# Nanobody variants against ribonuclease P protein component 2

The nanobody covered a surface of ribonuclease P protein component 2, from a Candidatus Bathyarchaeota archaeon, where helices lay beside a strand and its adjoining loop. All structures and outcomes here were computed, not measured.

Target: MRRRYMLVKIDSEKGVDGRDFQNAVWSSIICLFGEYGASQVEVNLIEYDREKGTAILRCPHKALSIVRAAMAAITRINNVEAAVHVLLVSGTLRALRKKSEEIFMRGKTKSNMLKQS

Starting nanobody, numbered sequentially rather than by an antibody scheme: EVQLVESGGGLVQPGRSLTLSCAASGFTIGNRNKGWYRQAPGKQRELVAAIDIFGPIYADSVKGRFTISRDNAKNSIYLQMNSLRPEDTALYYCAILRFVIYYNLDPSGYYYWGQGTQVTVSS

In silico complex, binder last:
């Protein structure tokens, strides 16, 4: 089974607990596709960083569009306004982490330039 | 075929220890929420301990005495039960969530269940 890894950013006013995020994704999948349809979607939470508001998810390549739609449909997590964005998709966790580090380093450089100006 | 096989139950004196094991076959336990539940006669099934990627959670009545652990290479979970008390007497069930992203500690959730292993703590 071919897999896809997604780097996801969770934007909300408050830090989002990882288990609340999991249930928001699950609830969105159920809402859009029902329980039996959702049983075909093996979405794994691989990593979660509450302070950065980021997550790494894994799913079968055939489920990628379903998972992206479910995340895009999220507007609230634990009754707090939230948005969920897929920043990167990769076929391997290693490639995803490498691309993620490049984006993070670019973000740090931009932030450092703004502070220095 | 999906199976969860518990082992390690028995009759022990108060203060003694037991280790429960649960071996899963037919699926990979992975990062699924998984744990141990128990049911005493005349009571509802209740959480004992659960574990996921964020770590373990314990019922207050067992905290400090019981330790849940997992071995993904052996596709198994374990419950180390120390300082056993008569109120720990119950049928102990291994439970693993059927859905990977889902998180729910309520026994009514979508779980694969074992048949249970009896633990009896008596003088």
């Amino acid at each position: 089974m071919r897999r896809r890894y997604m780097l996801v950013k969770i934007d909300s006013e408050k830090g989002v607990d990882g288990r609340d995020f999991q249930n928001a994704v699950w609830s969105s999948i159920i809402c859009l596709f029902g329980e039996y349809g959702a049983s075909q979607v093996e979405v794994n939470l691989i990593e979660y960083d509450r302070e950065k508001g980021t997550a790494i998810l894994r799913c079968p390549h055939k489920a990628l569009s379903i998972v992206r739609a479910a995340m895009a449909a999220i507007t609230r997590i634990n009754n707090v306004e939230a948005a969920v964005h897929v920043l990167l998709v990769s076929g391997t966790l290693r490639a995803l982490r490498k691309k993620s580090e490049e984006i993070f380093m670019r973000g740090k450089t931009k932030s450092n330039m703004l502070k220095q100006s | 075929e999906v199976q969860l096989v518990e082992s390690g139950g028995g009759l022990v004196q108060p203060g003694r220890s037991l280790t429960l094991s649960c071996a899963a076959s037919g699926f990979t336990i992975g990062n699924r929420n998984k744990g141990w539940y128990r049911q005493a006669p005349g009571k509802q099934r209740e959480l004992v301990a659960a574990i996921d990627i964020f770590g373990p959670i314990y019922a207050d009545s067992v905290k400090g005495r019981f330790t849940i652990s997992r071995d993904n290479a052996k596709n198994s979970i374990y419950l180390q039960m120390n300082s056993l008390r008569p109120e720990d007497t119950a049928l102990y069930y291994c439970a693993i969530l059927r859905f990977v992203i889902y998180y729910n500690l309520d026994p009514s959730g979508y779980y694969y269940w074992g048949q249970g292993t009896q633990v009896t703590v008596s003088s």

The binder's CDR2 sat near target R19 and L45, while CDR3 spanned the helix bearing W26 and the segment around V43. Each trial modified the baseline, the best design up to that point.

## Trial 1: F54→S + Y103→T + Y110→N

Binder F54 lay against target G18, R19, L45 and Y48, while Y103 met R19 and N23, and Y110 hydrogen-bonded to E35. The variant was predicted to be far less able to bind. It had no reliable pose, probably because small polar side chains could not replace the aromatic packing.

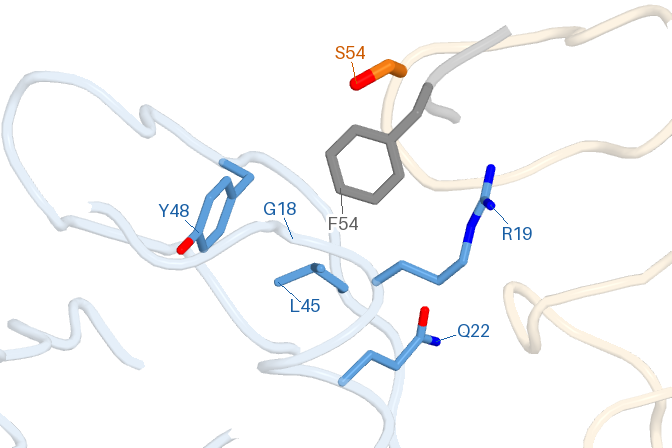
F54→S beside target R19, L45 and Y48, with the old side chain gray, the new one orange and target residues blue. Dashes in these pictures mark polar contacts in a single prediction; the text follows the consensus of the predictions, so the two can differ.

## Trial 2: F99→R + V100→S + I101→N

Binder F99 touched target W26 and S39, V100 touched V43 and N44, and I101 nestled among Q22, V25, W26, V43 and L45. Predicted affinity decreased sharply against the baseline. No dependable placement emerged, suggesting that this largely nonpolar patch disfavored polar replacements.

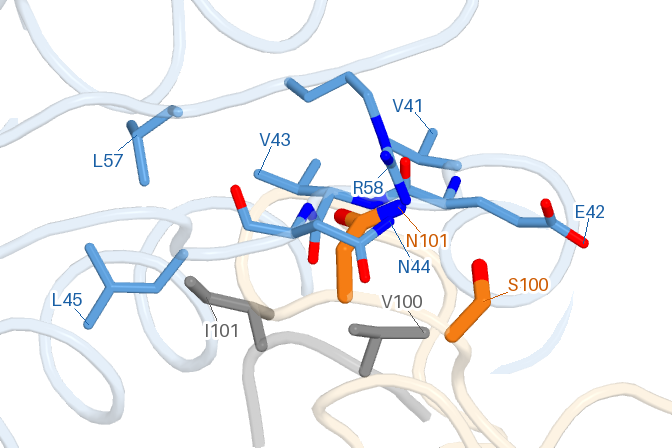
I101→N + V100→S, overlaid on the baseline pose, near target V43, N44 and L45.

## Trial 3: I53→W + G55→N + F99→V

Binder I53 rested on target L45, G55 grazed R19, and F99 covered W26 and S39. Under these mutations, modelled affinity moved steeply downward. The pose was unresolved; crowding in CDR2 and lost ring packing were both plausible causes.

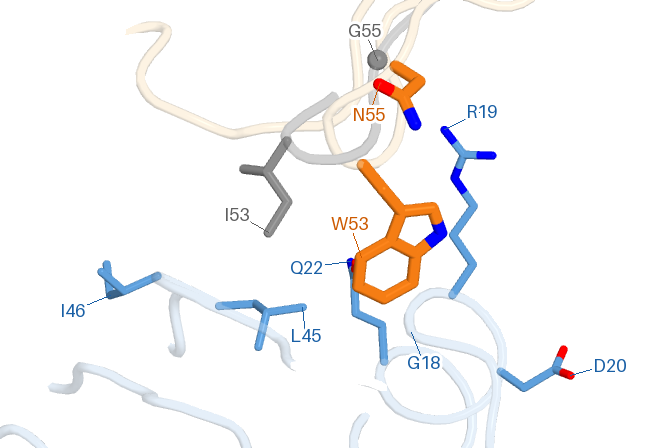
I53→W + G55→N, overlaid on the baseline pose, near target R19 and L45.

## Trial 4: F99→Y + V100→L + Y102→M

Binder F99 and Y102 both leaned on target W26, and V100 met V43 and N44. The variant was predicted to bind better and became the baseline. Y99 kept W26 and S39, M102 kept W26, and L100 contacted E42 and N44. Preserved packing with a longer reach may have helped, though no mutation was isolated.

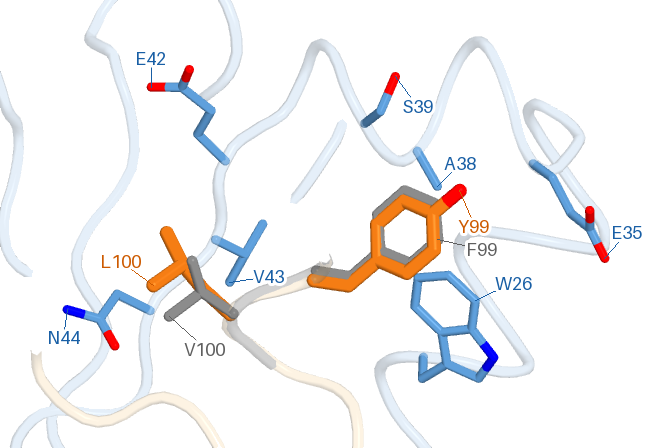
V100→L + F99→Y with target W26, S39, E42 and N44.

## Trial 5: F54→T + L100→Q + Y103→D

Binder F54 and Y103 both lay against target R19, while L100 touched E42 and N44. Relative to the new baseline, computed affinity decreased greatly. No clear pose remained, possibly because both rings around the arginine were gone.

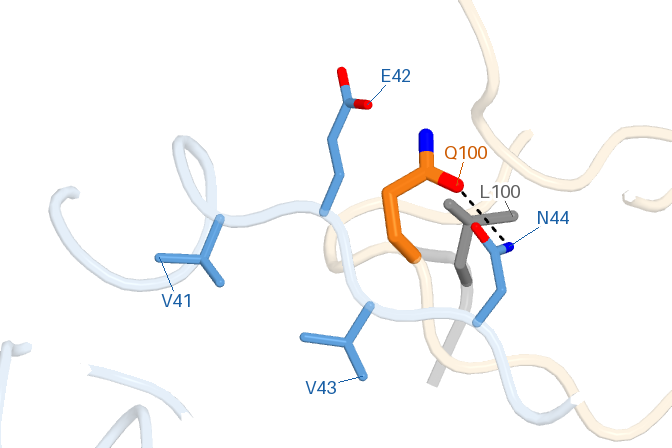
L100→Q beside target E42, V43 and N44.

## Trial 6: I57→N + L100→A + M102→N

Binder I57 contacted target R19, L100 met E42 and N44, and M102 rested on W26. Predicted affinity moved far downward. The binder could not be placed reliably, perhaps because asparagines substituted poorly for nonpolar packing.

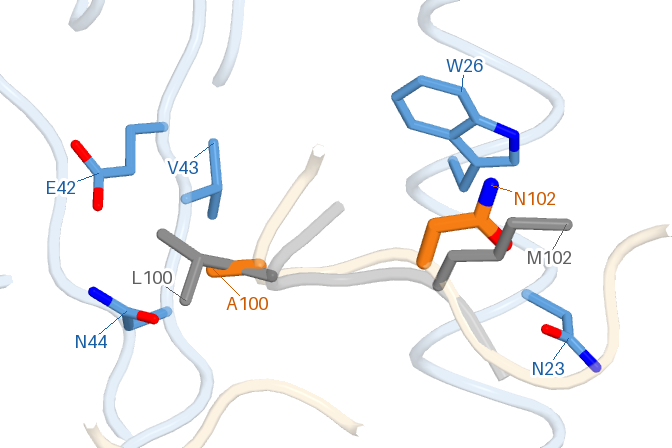
L100→A + M102→N with target W26, E42 and N44.

## Trial 7: D52→G + F54→E + I101→Q

Binder D52 formed a salt bridge with target R19, F54 lay between R19 and Y48, and I101 sat against V25 and W26. The variant was expected to be much less able to bind. Its pose was uncertain, plausibly from losing charge pairing and hydrophobic contact together.

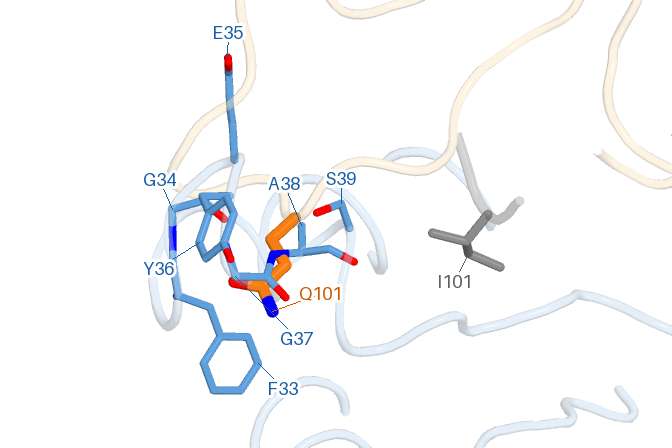
I101→Q, overlaid on the baseline pose, near target E35, A38 and S39.

## Trial 8: I57→N + I101→L + M102→Y

Binder I57 touched target R19, while I101 and M102 shared W26. Modelled affinity decreased sharply from the baseline, and no convincing pose formed. Tyrosine had occupied 102 in the starting complex, so suspicion fell on polar N57 or the altered branching of L101.

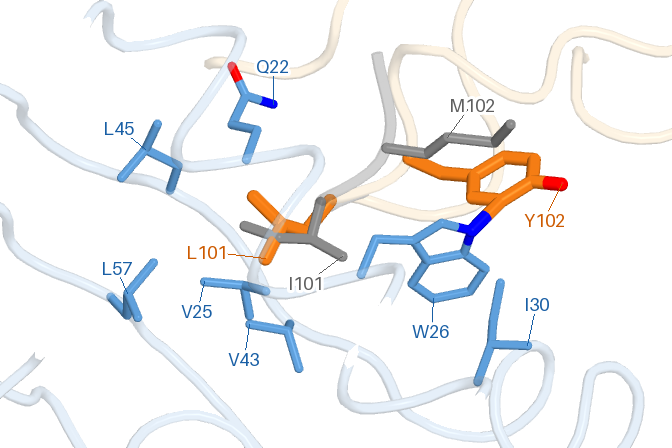
I101→L + M102→Y with target V25, W26 and V43.

## Trial 9: F54→L + I57→L + L100→F

Binder F54 and I57 adjoined target R19, and L100 lay over E42 and N44. Computed affinity moved steeply downward, leaving no trustworthy pose. All the replacements were hydrophobic, which suggested that shape mattered as well.

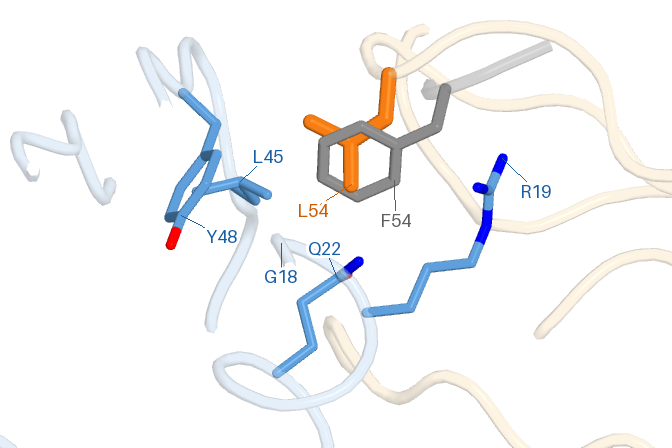
F54→L beside target R19, L45 and Y48.

## Trial 10: I29→F + L100→A + Y110→F

Binder I29, in CDR1, had no persistent target contact; L100 touched target E42 and N44, and Y110 hydrogen-bonded to E35. The variant was predicted to bind better and was carried forward. A100 retained only N44, and neither phenylalanine engaged the target steadily. These contacts did not explain the gain.

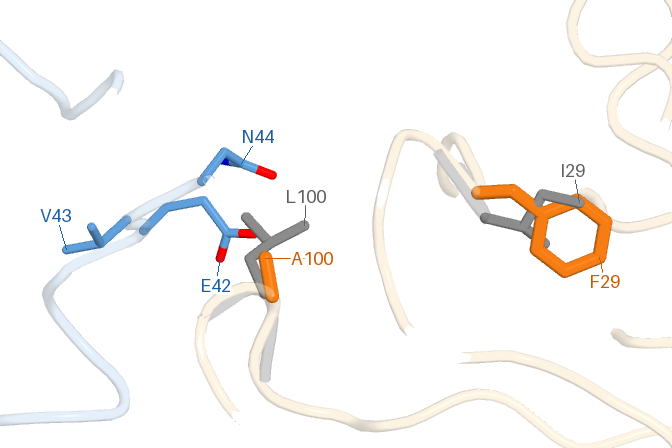
L100→A + I29→F, shown with target E42, V43 and N44.

## Trial 11: F54→Y + Y99→F + Y103→F

Binder F54 met target G18, R19, L45 and Y48, Y99 covered W26, A38 and S39, and Y103 lay along R19. Predicted affinity decreased greatly against the baseline. The pose was unresolved although only hydroxyls had changed. The one added at 54 may have fitted poorly, but those removed could also have mattered.

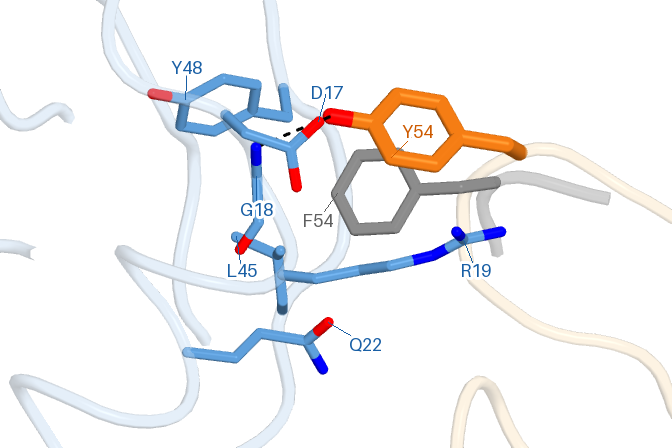
F54→Y beside target G18, R19, L45 and Y48.

## Trial 12: G55→Y + I57→R + I101→F

Binder G55 hydrogen-bonded through its backbone to target R19, which I57 also touched, and I101 sat among Q22, V25, W26 and V43. Modelled affinity moved far downward. With no reliable placement, crowding by the rings or repulsion between R57 and target R19 remained conjecture.

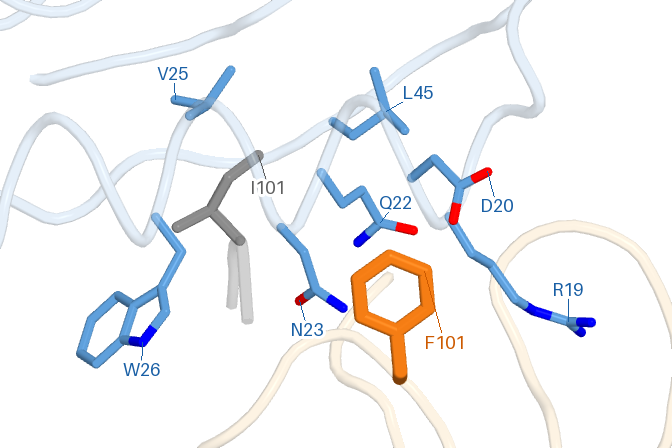
I101→F, overlaid on the baseline pose, near target Q22, V25 and W26.

## Trial 13: I53→M + M102→Y + N104→S + F110→Y

Binder I53 touched target L45 and M102 touched W26, while N104 and F110 lacked lasting contacts. The variant was expected to bind better and became the baseline. M53 reached E47 as well as L45, Y102 lay on W26, and S104 made no steady contact. Y110 met W26 and regained its hydrogen bond to E35. The broader packing and restored bond probably helped, though their shares were unknown.

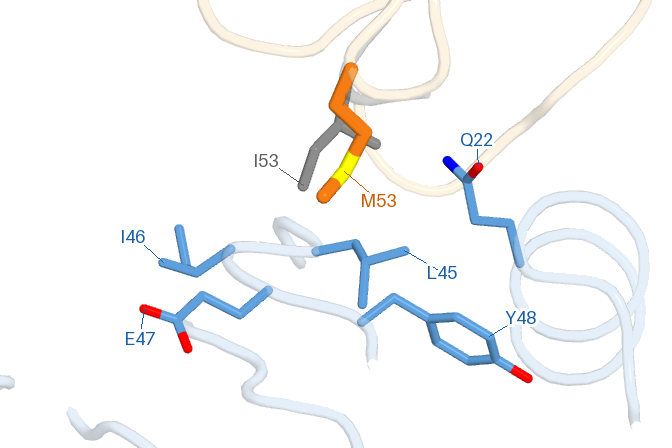
I53→M beside target L45 and E47.

## Trial 14: D52→E + A100→S + Y102→I

Binder D52 paired with target R19, A100 touched N44, and Y102 rested on W26. Computed affinity decreased sharply from the baseline, with no dependable pose. The longer acid may have misaligned the salt bridge, or serine and branched isoleucine may have packed poorly.

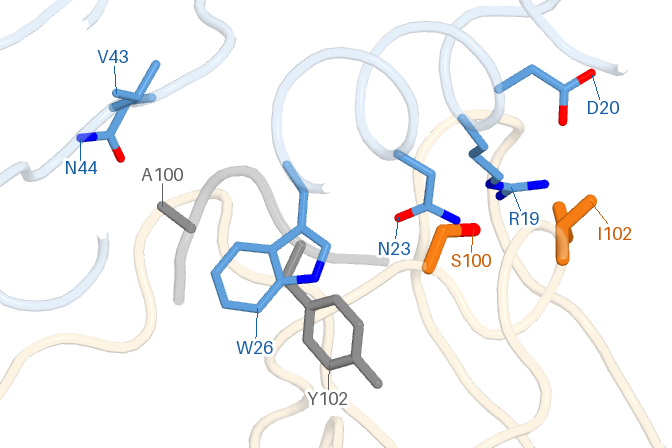
Y102→I + A100→S, overlaid on the baseline pose, near target W26 and N44.

## Trial 15: A100→P + Y102→L + Y110→F

Binder A100 met target N44, Y102 met W26, and Y110 engaged W26 and E35. Predicted affinity moved steeply downward. P100 shifted to W26 and L102 to R19, while F110 touched E35 without a hydrogen bond. Binder I101 lost target V25 and W26, and binder N31 lost its bond to the L45 backbone. Proline may have distorted CDR3 and displaced the interface.

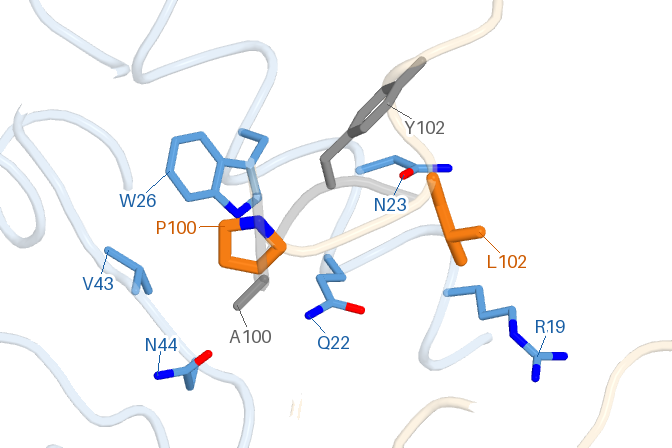
A100→P + Y102→L with target R19, W26 and N44.

## Trial 16: Y99→K + A100→T + I101→T

Binder Y99 covered target W26 and S39, A100 touched N44, and I101 lay against V25, W26 and V43. The variant was predicted to be far less able to bind. No clear pose emerged, consistent with the earlier losses when this stretch became more polar.

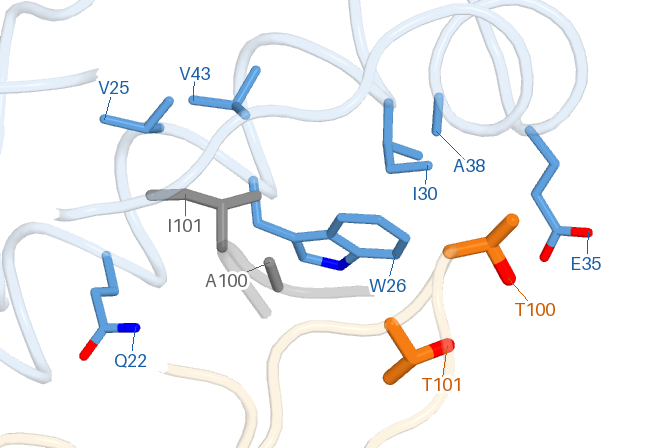
I101→T + A100→T, overlaid on the baseline pose, near target V25, W26 and V43.

## I29→F + I53→M + F99→Y + V100→A + N104→S

The trial 13 design, carrying these net mutations, was the best overall. It was predicted to bind far better than the start, and its interface was modelled with confidence.

Final nanobody: EVQLVESGGGLVQPGRSLTLSCAASGFTFGNRNKGWYRQAPGKQRELVAAIDMFGPIYADSVKGRFTISRDNAKNSIYLQMNSLRPEDTALYYCAILRYAIYYSLDPSGYYYWGQGTQVTVSS

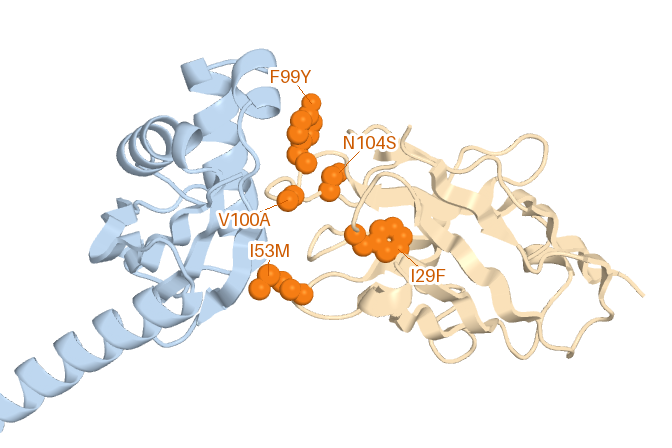
The final complex, with the target pale blue, the binder pale orange and side chains differing from the start as orange spheres.

Because mutations came in groups, preferences at single positions remained inferences. Around target R19, the predictions favored binder D52 for a salt bridge, F54, I57 and Y103 for packing, and G55 for a backbone hydrogen bond. Along the strand and loop, binder M53 covered target L45 and E47, N31 bonded to the L45 backbone, and R32 paired with E42.

Around target W26, they favored isoleucine at binder 101, whose backbone also bonded to that of target V43, with an aromatic ring at 99 and tyrosine or methionine at 102. Position 100 accepted alanine, valine or leucine. Binder Y110 added a bond to target E35, though one improved design lacked it.

The predictions argued against combinations that replaced F54 or I101, even conservatively, enlarged G55, put proline at 100, or traded the packing around target R19 and W26 for small polar or charged side chains.